# Redesigning a minibinder against a DUF4178 domain

The binder covers a surface of strands and loops on a DUF4178 domain-containing protein from Pseudomonadota, where many acidic side chains mingle with tyrosines and tryptophans. It is a 63-residue minibinder that lays two helices across this surface. All structures and effects on binding described here are computed, not measured.

Target sequence: MQIVLERGVDDIVFGMTEAELVTLLGEPDKVESDSEYGITRLFYYKRKLVLNIEDSNDSCLGWLEVHNHQARWLGLNPWTLAPDILLARLGHYLHDTYAVDDYGGMESYNFDRYWLELQYVLGDLSAFNFGVTYGADDRPLWPPR

Starting binder: MRRRLTDEETEGFFRRIARASEILRRVRREYRESGFNPIYRRKIIRILQYIQEQIEAFEEASR

This is the structural model for those sequences.
Amino acid sequence: MQIVLERGVDDIVFGMTEAELVTLLGEPDKVESDSEYGITRLFYYKRKLVLNIEDSNDSCLGWLEVHNHQARWLGLNPWTLAPDILLARLGHYLHDTYAVDDYGGMESYNFDRYWLELQYVLGDLSAFNFGVTYGADDRPLWPPR
Amino acid sequence: MRRRLTDEETEGFFRRIARASEILRRVRREYRESGFNPIYRRKIIRILQYIQEQIEAFEEASR
């Protein structure tokens, strides 16, 4: 499983519709919808992925959560790296710095410009969350398919 | 195998929910002040999911 920032994971690409994702992956194990925030979440338990479809983005995949600790980014496994090493490598790659939110049992490290969040639970990376970036006029920069 | 929550474990759930609620309040303010920048809407959703996860974990552990 390969994480590609700004694009997606493997053949899963930002901008895909729910129908395209179901064709690619099969029926999700669970679907949650939140009409207040206009989001539909598709859960794939074996893949350890959560796919977030956003109504504000023409009901397309806009961001996703990687809970699969076998996933790789640029040939690295983020779950095996020390937190300070992973954060430094991301910072150098993105030419950006992170902000931290401490929830008292989970720490959220955010590279907001790149729509990237790392969730640490008790010092261990739990989830690698990222989405499509936005350009001028707050429109998503959909990667090519 | 079910076991009863300790007072420390129970307090931990409520503390984490309280912290998340504080962060949520700040991020909702930032969302409005930014002219509704989508980054804050995604943050709000993640915070709400975290709160729901803590509530569900507490309910499961309290059975």

Target residues are labelled as such, and all others belong to the binder. Each trial modifies the running best, initially the starting binder, and is compared with it.

1. The first trial combines I23E, R26E, I39E and Q49R. Beforehand, I23 touches target D101 and Y103, R26 forms a salt bridge with target D101, I39 meets target D112 and W115, and Q49 hydrogen-bonds to target R41. The set is computed to be strongly unfavorable, and no reliable bound structure emerges. Each change places a charge near a like charge, so repulsion is plausible, though no single culprit can be identified.

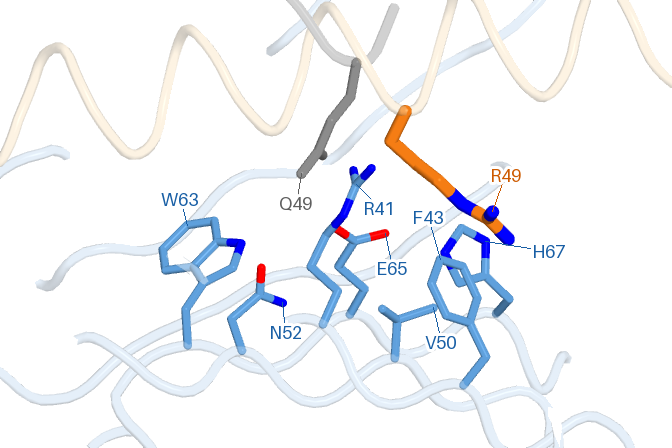
Q49R near target R41, W63 and E65, with the old side chain gray, the new one orange and target residues blue. Dashes in these pictures mark polar contacts in a single prediction; the discussion ignores those that don't recur across predictions.

2. Next come A20Y, P38W, R46N and Q49L. A20 rests against target Y103, P38 against target W115 and Y134, and Q49 against target R41, while R46 reaches target W63, E117 and Q119. The variant is far inferior by the score, with its placement uncertain. The new rings may crowd their sites, and asparagine cannot replace the salt bridge to target E117.

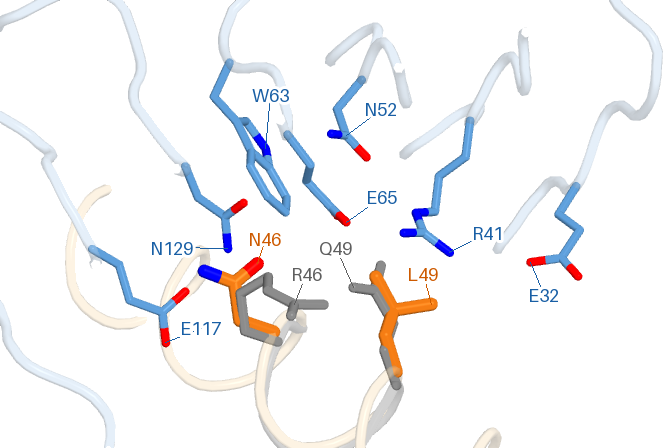
R46N and Q49L, laid onto the earlier pose, with target R41, W63, E65 and E117.

3. This trial makes R19K, N37H, R41E and Q52R. R19 pairs with target D102, binder R41 contacts target Y37 and S56, and N37 and Q52 have no steady partners. The result is superior by the score and becomes the running best. K19 keeps the salt bridge, H37 hydrogen-bonds to target D138, and R52 pairs with target D34, while E41 only grazes target S56. The new links to acidic residues probably help, but the credit belongs to the group.

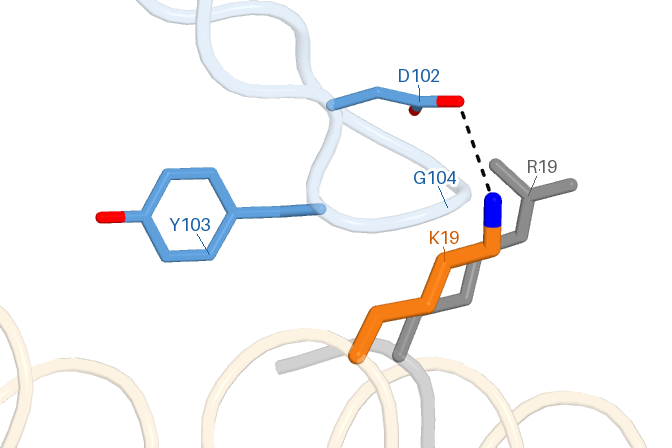
R19K beside target D102, Y103 and G104.

4. I23A and R42S shorten two side chains. I23 lies against target D101 and Y103. R42 sits among target W115, V132 and Y134, pairs with target E54, and hydrogen-bonds to the backbone of target G62 and V132. The pair is computed to be highly unfavorable, leaving no dependable complex. Serine is presumably too short for that network, although losing I23 may also matter.

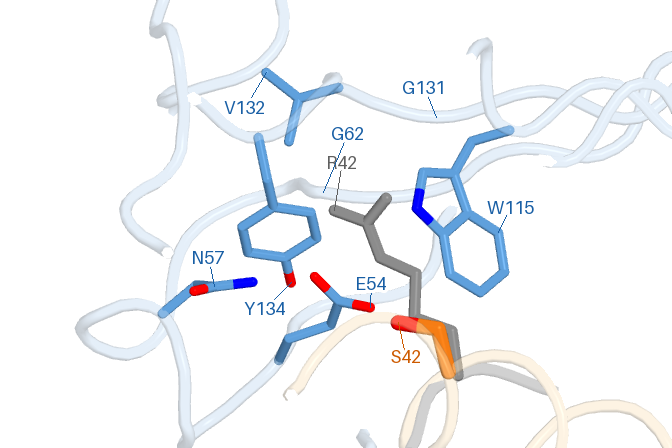
R42S, laid onto the earlier pose, with target E54, G62, V132 and Y134.

5. A20L alone enlarges a side chain that touches target Y103. By the score it is far inferior. Leucine still meets the tyrosine, but K19 loses target G104 and contacts shift along the second helix too. Extra bulk here probably disturbs how the binder sits, which would also fit the earlier result with A20Y.

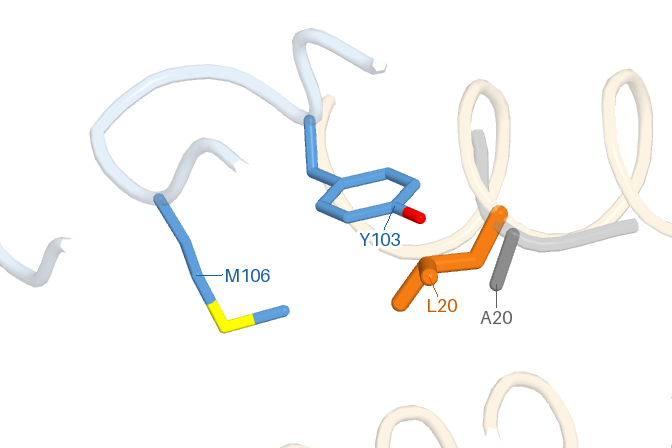
A20L beside target Y103 and M106.

6. R16Y, A20Y, R42E and R52K arrive together. R16 touches target G104, A20 touches target Y103, and R42 and R52 pair with target E54 and D34, respectively. The combination is computed to be very unfavorable, and the binder cannot be placed with confidence. Charge reversal beside target E54 and bulk at position 20 are both likely burdens.

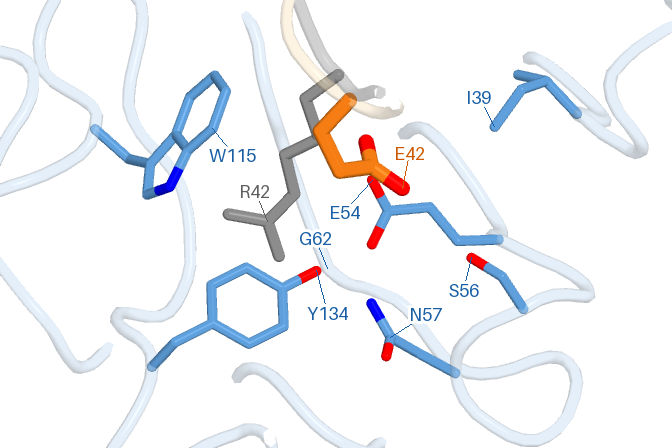
R42E, laid onto the earlier pose, with target E54, G62 and W115.

7. The changes are R16Q, E41W, K43P and I44P. R16 contacts target G104, E41 brushes target S56, K43 meets target D112 and W115, and I44 has no steady contact. The score marks this variant as far inferior, and no trustworthy arrangement is found. Proline lacks the backbone hydrogen that a helix needs for bonding, so two in a row probably distort the second helix.

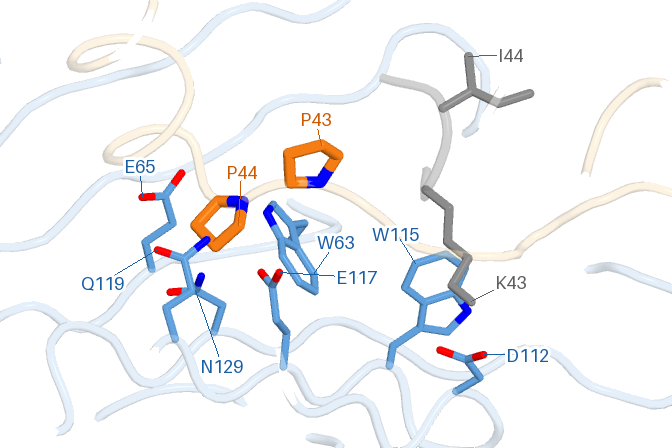
K43P and I44P, laid onto the earlier pose, with target W63, D112 and W115.

8. Here K43M, Q49R, Y50F and R52A replace residues facing target D112, R41, Y103 and D34, respectively. Together they are computed to be strongly unfavorable, with no well-defined binding mode. Removing the salt bridges of K43 and R52 while setting an arginine against target R41 offers a reasonable explanation.

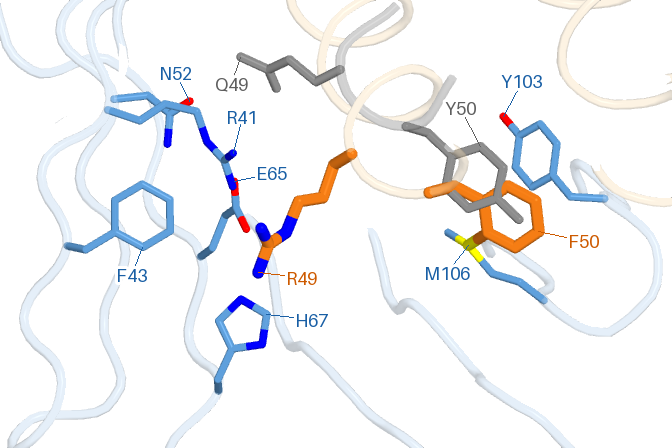
Q49R and Y50F with target R41, Y103 and M106.

9. R42M singles out the arginine that bonds to target E54 and the backbone of target G62 and V132. The variant is far inferior by the score and has no reliable docked position. Methionine is long but offers neither positive charge nor hydrogen-bond donors. Its result, consistent with the serine and glutamate variants, suggests that this site depends on arginine's polar tip.

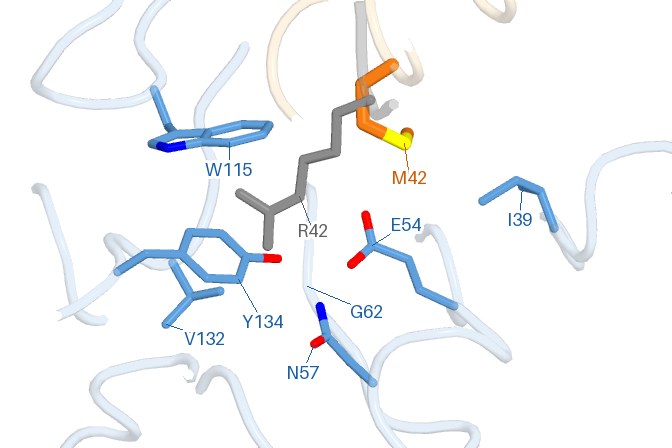
R42M among target E54, G62, V132 and Y134.

10. I23E and Y50F alter two neighbors of target Y103, with I23 also touching target D101 and Y50 also touching target M106. This pair is computed to be very unfavorable. E23 loses target D101, F50 loses target Y103, and K19 gives up its salt bridge to target D102. An acid near these aspartates may push the first helix aside, though the missing tyrosine hydroxyl could contribute.

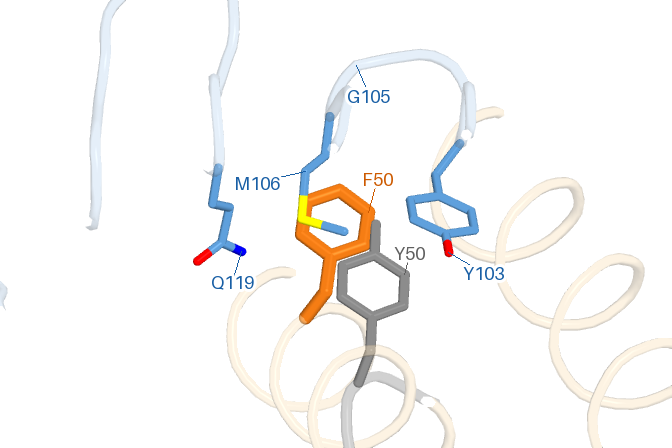
Y50F near target Y103, G105 and M106.

11. Q49D and Y50W replace a glutamine lying against target R41 and the tyrosine beside target Y103 and M106. The design is superior by the score, and both changes are carried forward. D49 forms a salt bridge with target R41 despite the nearby acid of target E32, and W50 extends its contact to target G105. Complementary charge and a broader ring could each account for the gain.

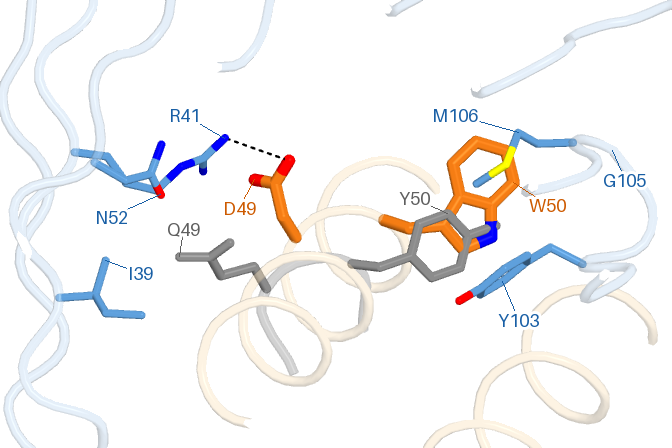
Y50W and Q49D with target R41, Y103, G105 and M106.

12. I23W and R46Y introduce aromatic rings. I23 contacts target D101 and Y103, while R46 at this stage lightly touches target E65, E117, Q119 and N129. The computed effect is strongly unfavorable, and the complex is left uncertain. Tryptophan may be too large for its site, or the acidic patch may need the charge of R46.

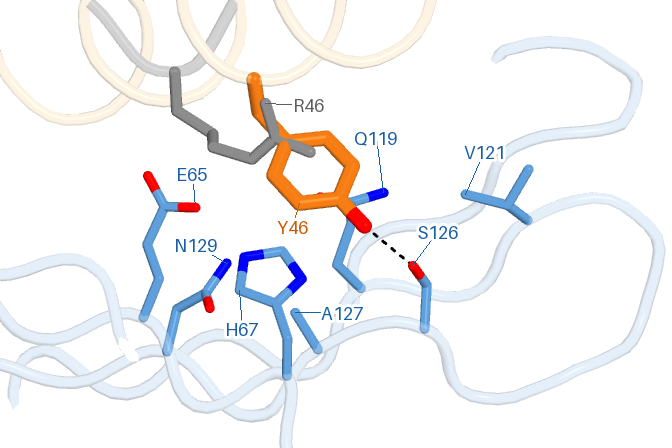
R46Y near target E65, Q119 and N129.

13. L48V trims a residue that just reaches target Y37. The change is inferior by the score. Valine makes no steady contact with the target, and such a small loss hardly explains the result. Valine's weaker preference for helices may play a part.

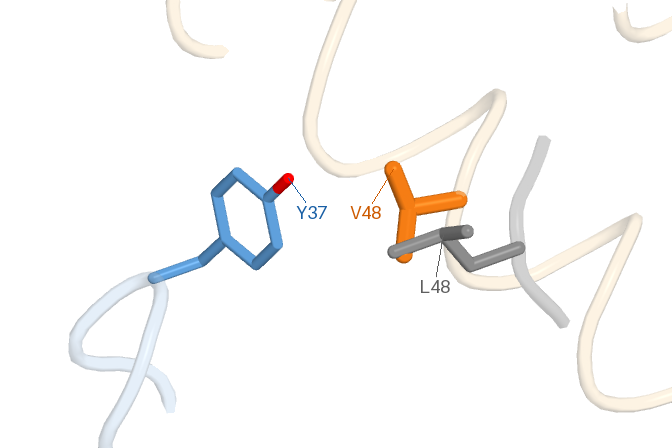
L48V beside target Y37.

14. I39G removes a binder side chain resting on target W115 and Y134. This is computed to be favorable and gives the new running best. G39 only skims those rings, but H37 now reaches target W115, and R42 gains contact with target G131 and a hydrogen bond to target Y134. Isoleucine may have been keeping its neighbors from settling in.

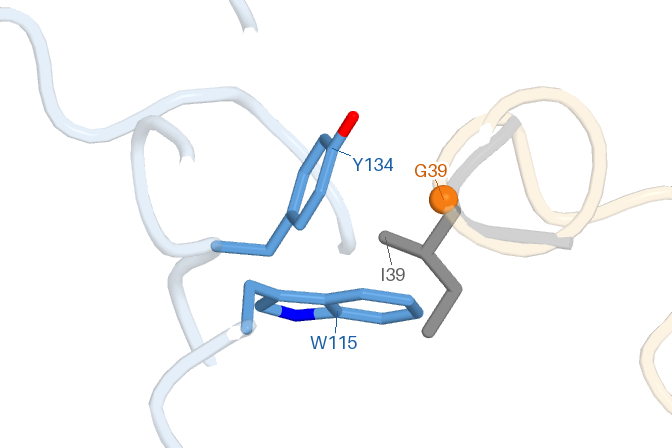
I39G beside target W115 and Y134.

15. I45P replaces a residue nestled against target D34, Y37 and I39. The outcome is far inferior by the score. Of those partners proline keeps only target Y37, and R52 loses the salt bridge it has by now formed with target E32. Lost nonpolar contact and a distorted helix probably both contribute.

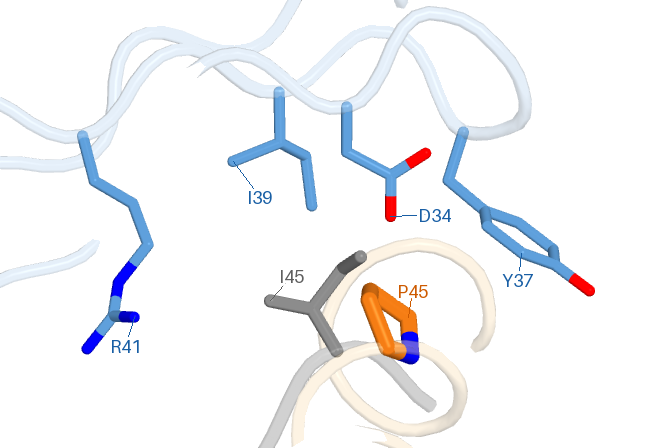
I45P among target D34, Y37, I39 and R41.

16. K19R restores the original residue where lysine pairs with target D102 and touches target Y103 and G104. The score is essentially unchanged, so K19 stays. Arginine touches target D102 and Y103 without the salt bridge, and either basic residue appears acceptable.

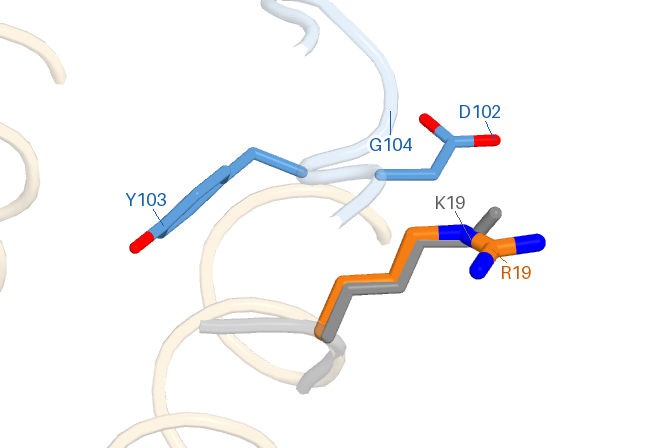
K19R beside target D102, Y103 and G104.

17. K43R and L48Y are tried together. K43 pairs with target D112 and touches target W115, while L48 grazes target Y37. The computed effect is about neutral, and neither is kept. R43 adds a salt bridge to target D101 and Y48 brushes target E36 and Y37, but R52 loses target E32. Gains and losses may cancel.

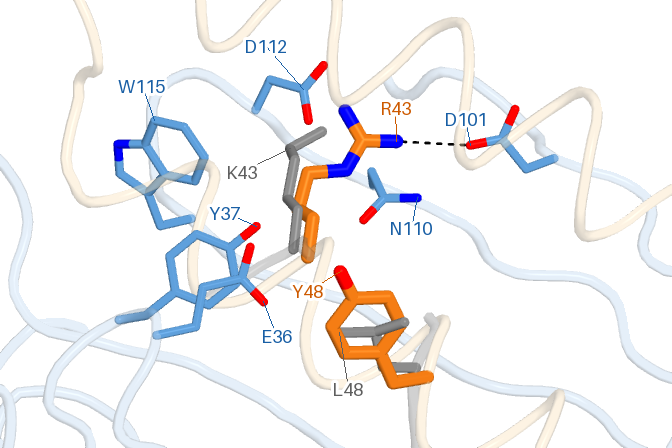
K43R and L48Y with target E36, Y37, D101, D112 and W115.

18. The changes are R16M, Y40D, I44V and L48Y. R16 touches target G104, Y40 skims target W115, I44 meets target Y37, and L48 grazes that same ring. The set is computed to be highly unfavorable. The new residues keep those partners, yet A20 loses target Y103 and I23 loses target D101. Making the binder more negative may unsettle it on this acidic surface, but the contacts do not single out a cause.

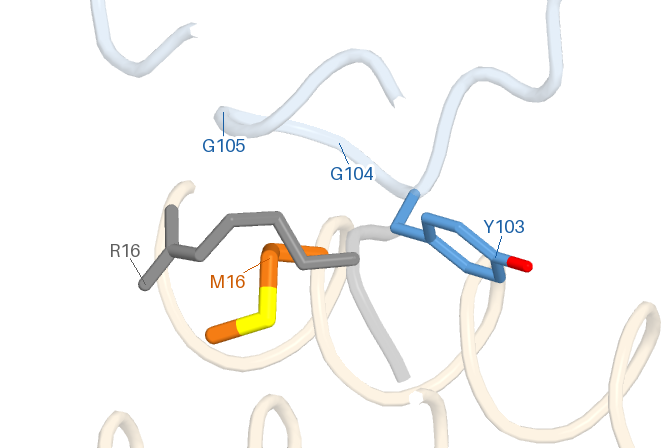
R16M near target Y103, G104 and G105.

The overall best is the design from trial 14, carrying R19K, N37H, I39G, R41E, Q49D, Y50W and Q52R. It is far superior to the start by the score, and its interface is predicted with confidence.

Final binder: MRRRLTDEETEGFFRRIAKASEILRRVRREYRESGFHPGYERKIIRILDWIREQIEAFEEASR

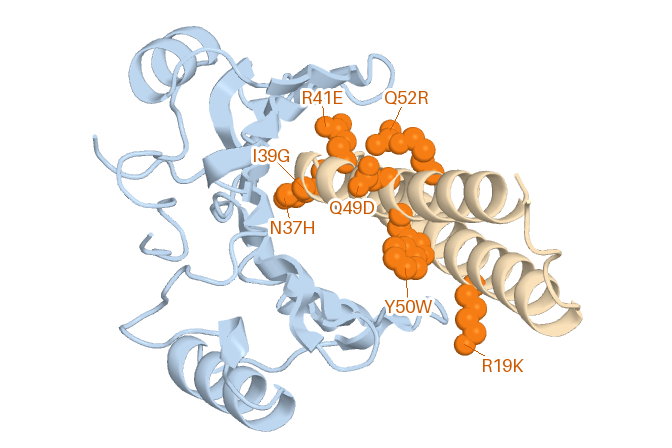
The final complex, with the target pale blue, the binder pale orange and side chains that differ from the start as orange spheres.

The predictions favor arginine at position 42, bonded to target E54 and the nearby backbone, and isoleucine at 45 against target Y37 and I39. They favor small residues at 20, beside target Y103, and at 39, beside target W115. Positive side chains at 19, 26, 43, 46 and 52 match the target's acids, although most were not tested alone. Isoleucine at 23, histidine at 37, tryptophan at 50 and an aspartate at 49 facing target R41 also suit the modelled interface, with support only from combined changes. The predictions argue against bulk at 20, losing the arginine at 42, valine at 48, proline in the middle of the second helix and, more tentatively, an acid at 23 or an arginine at 49.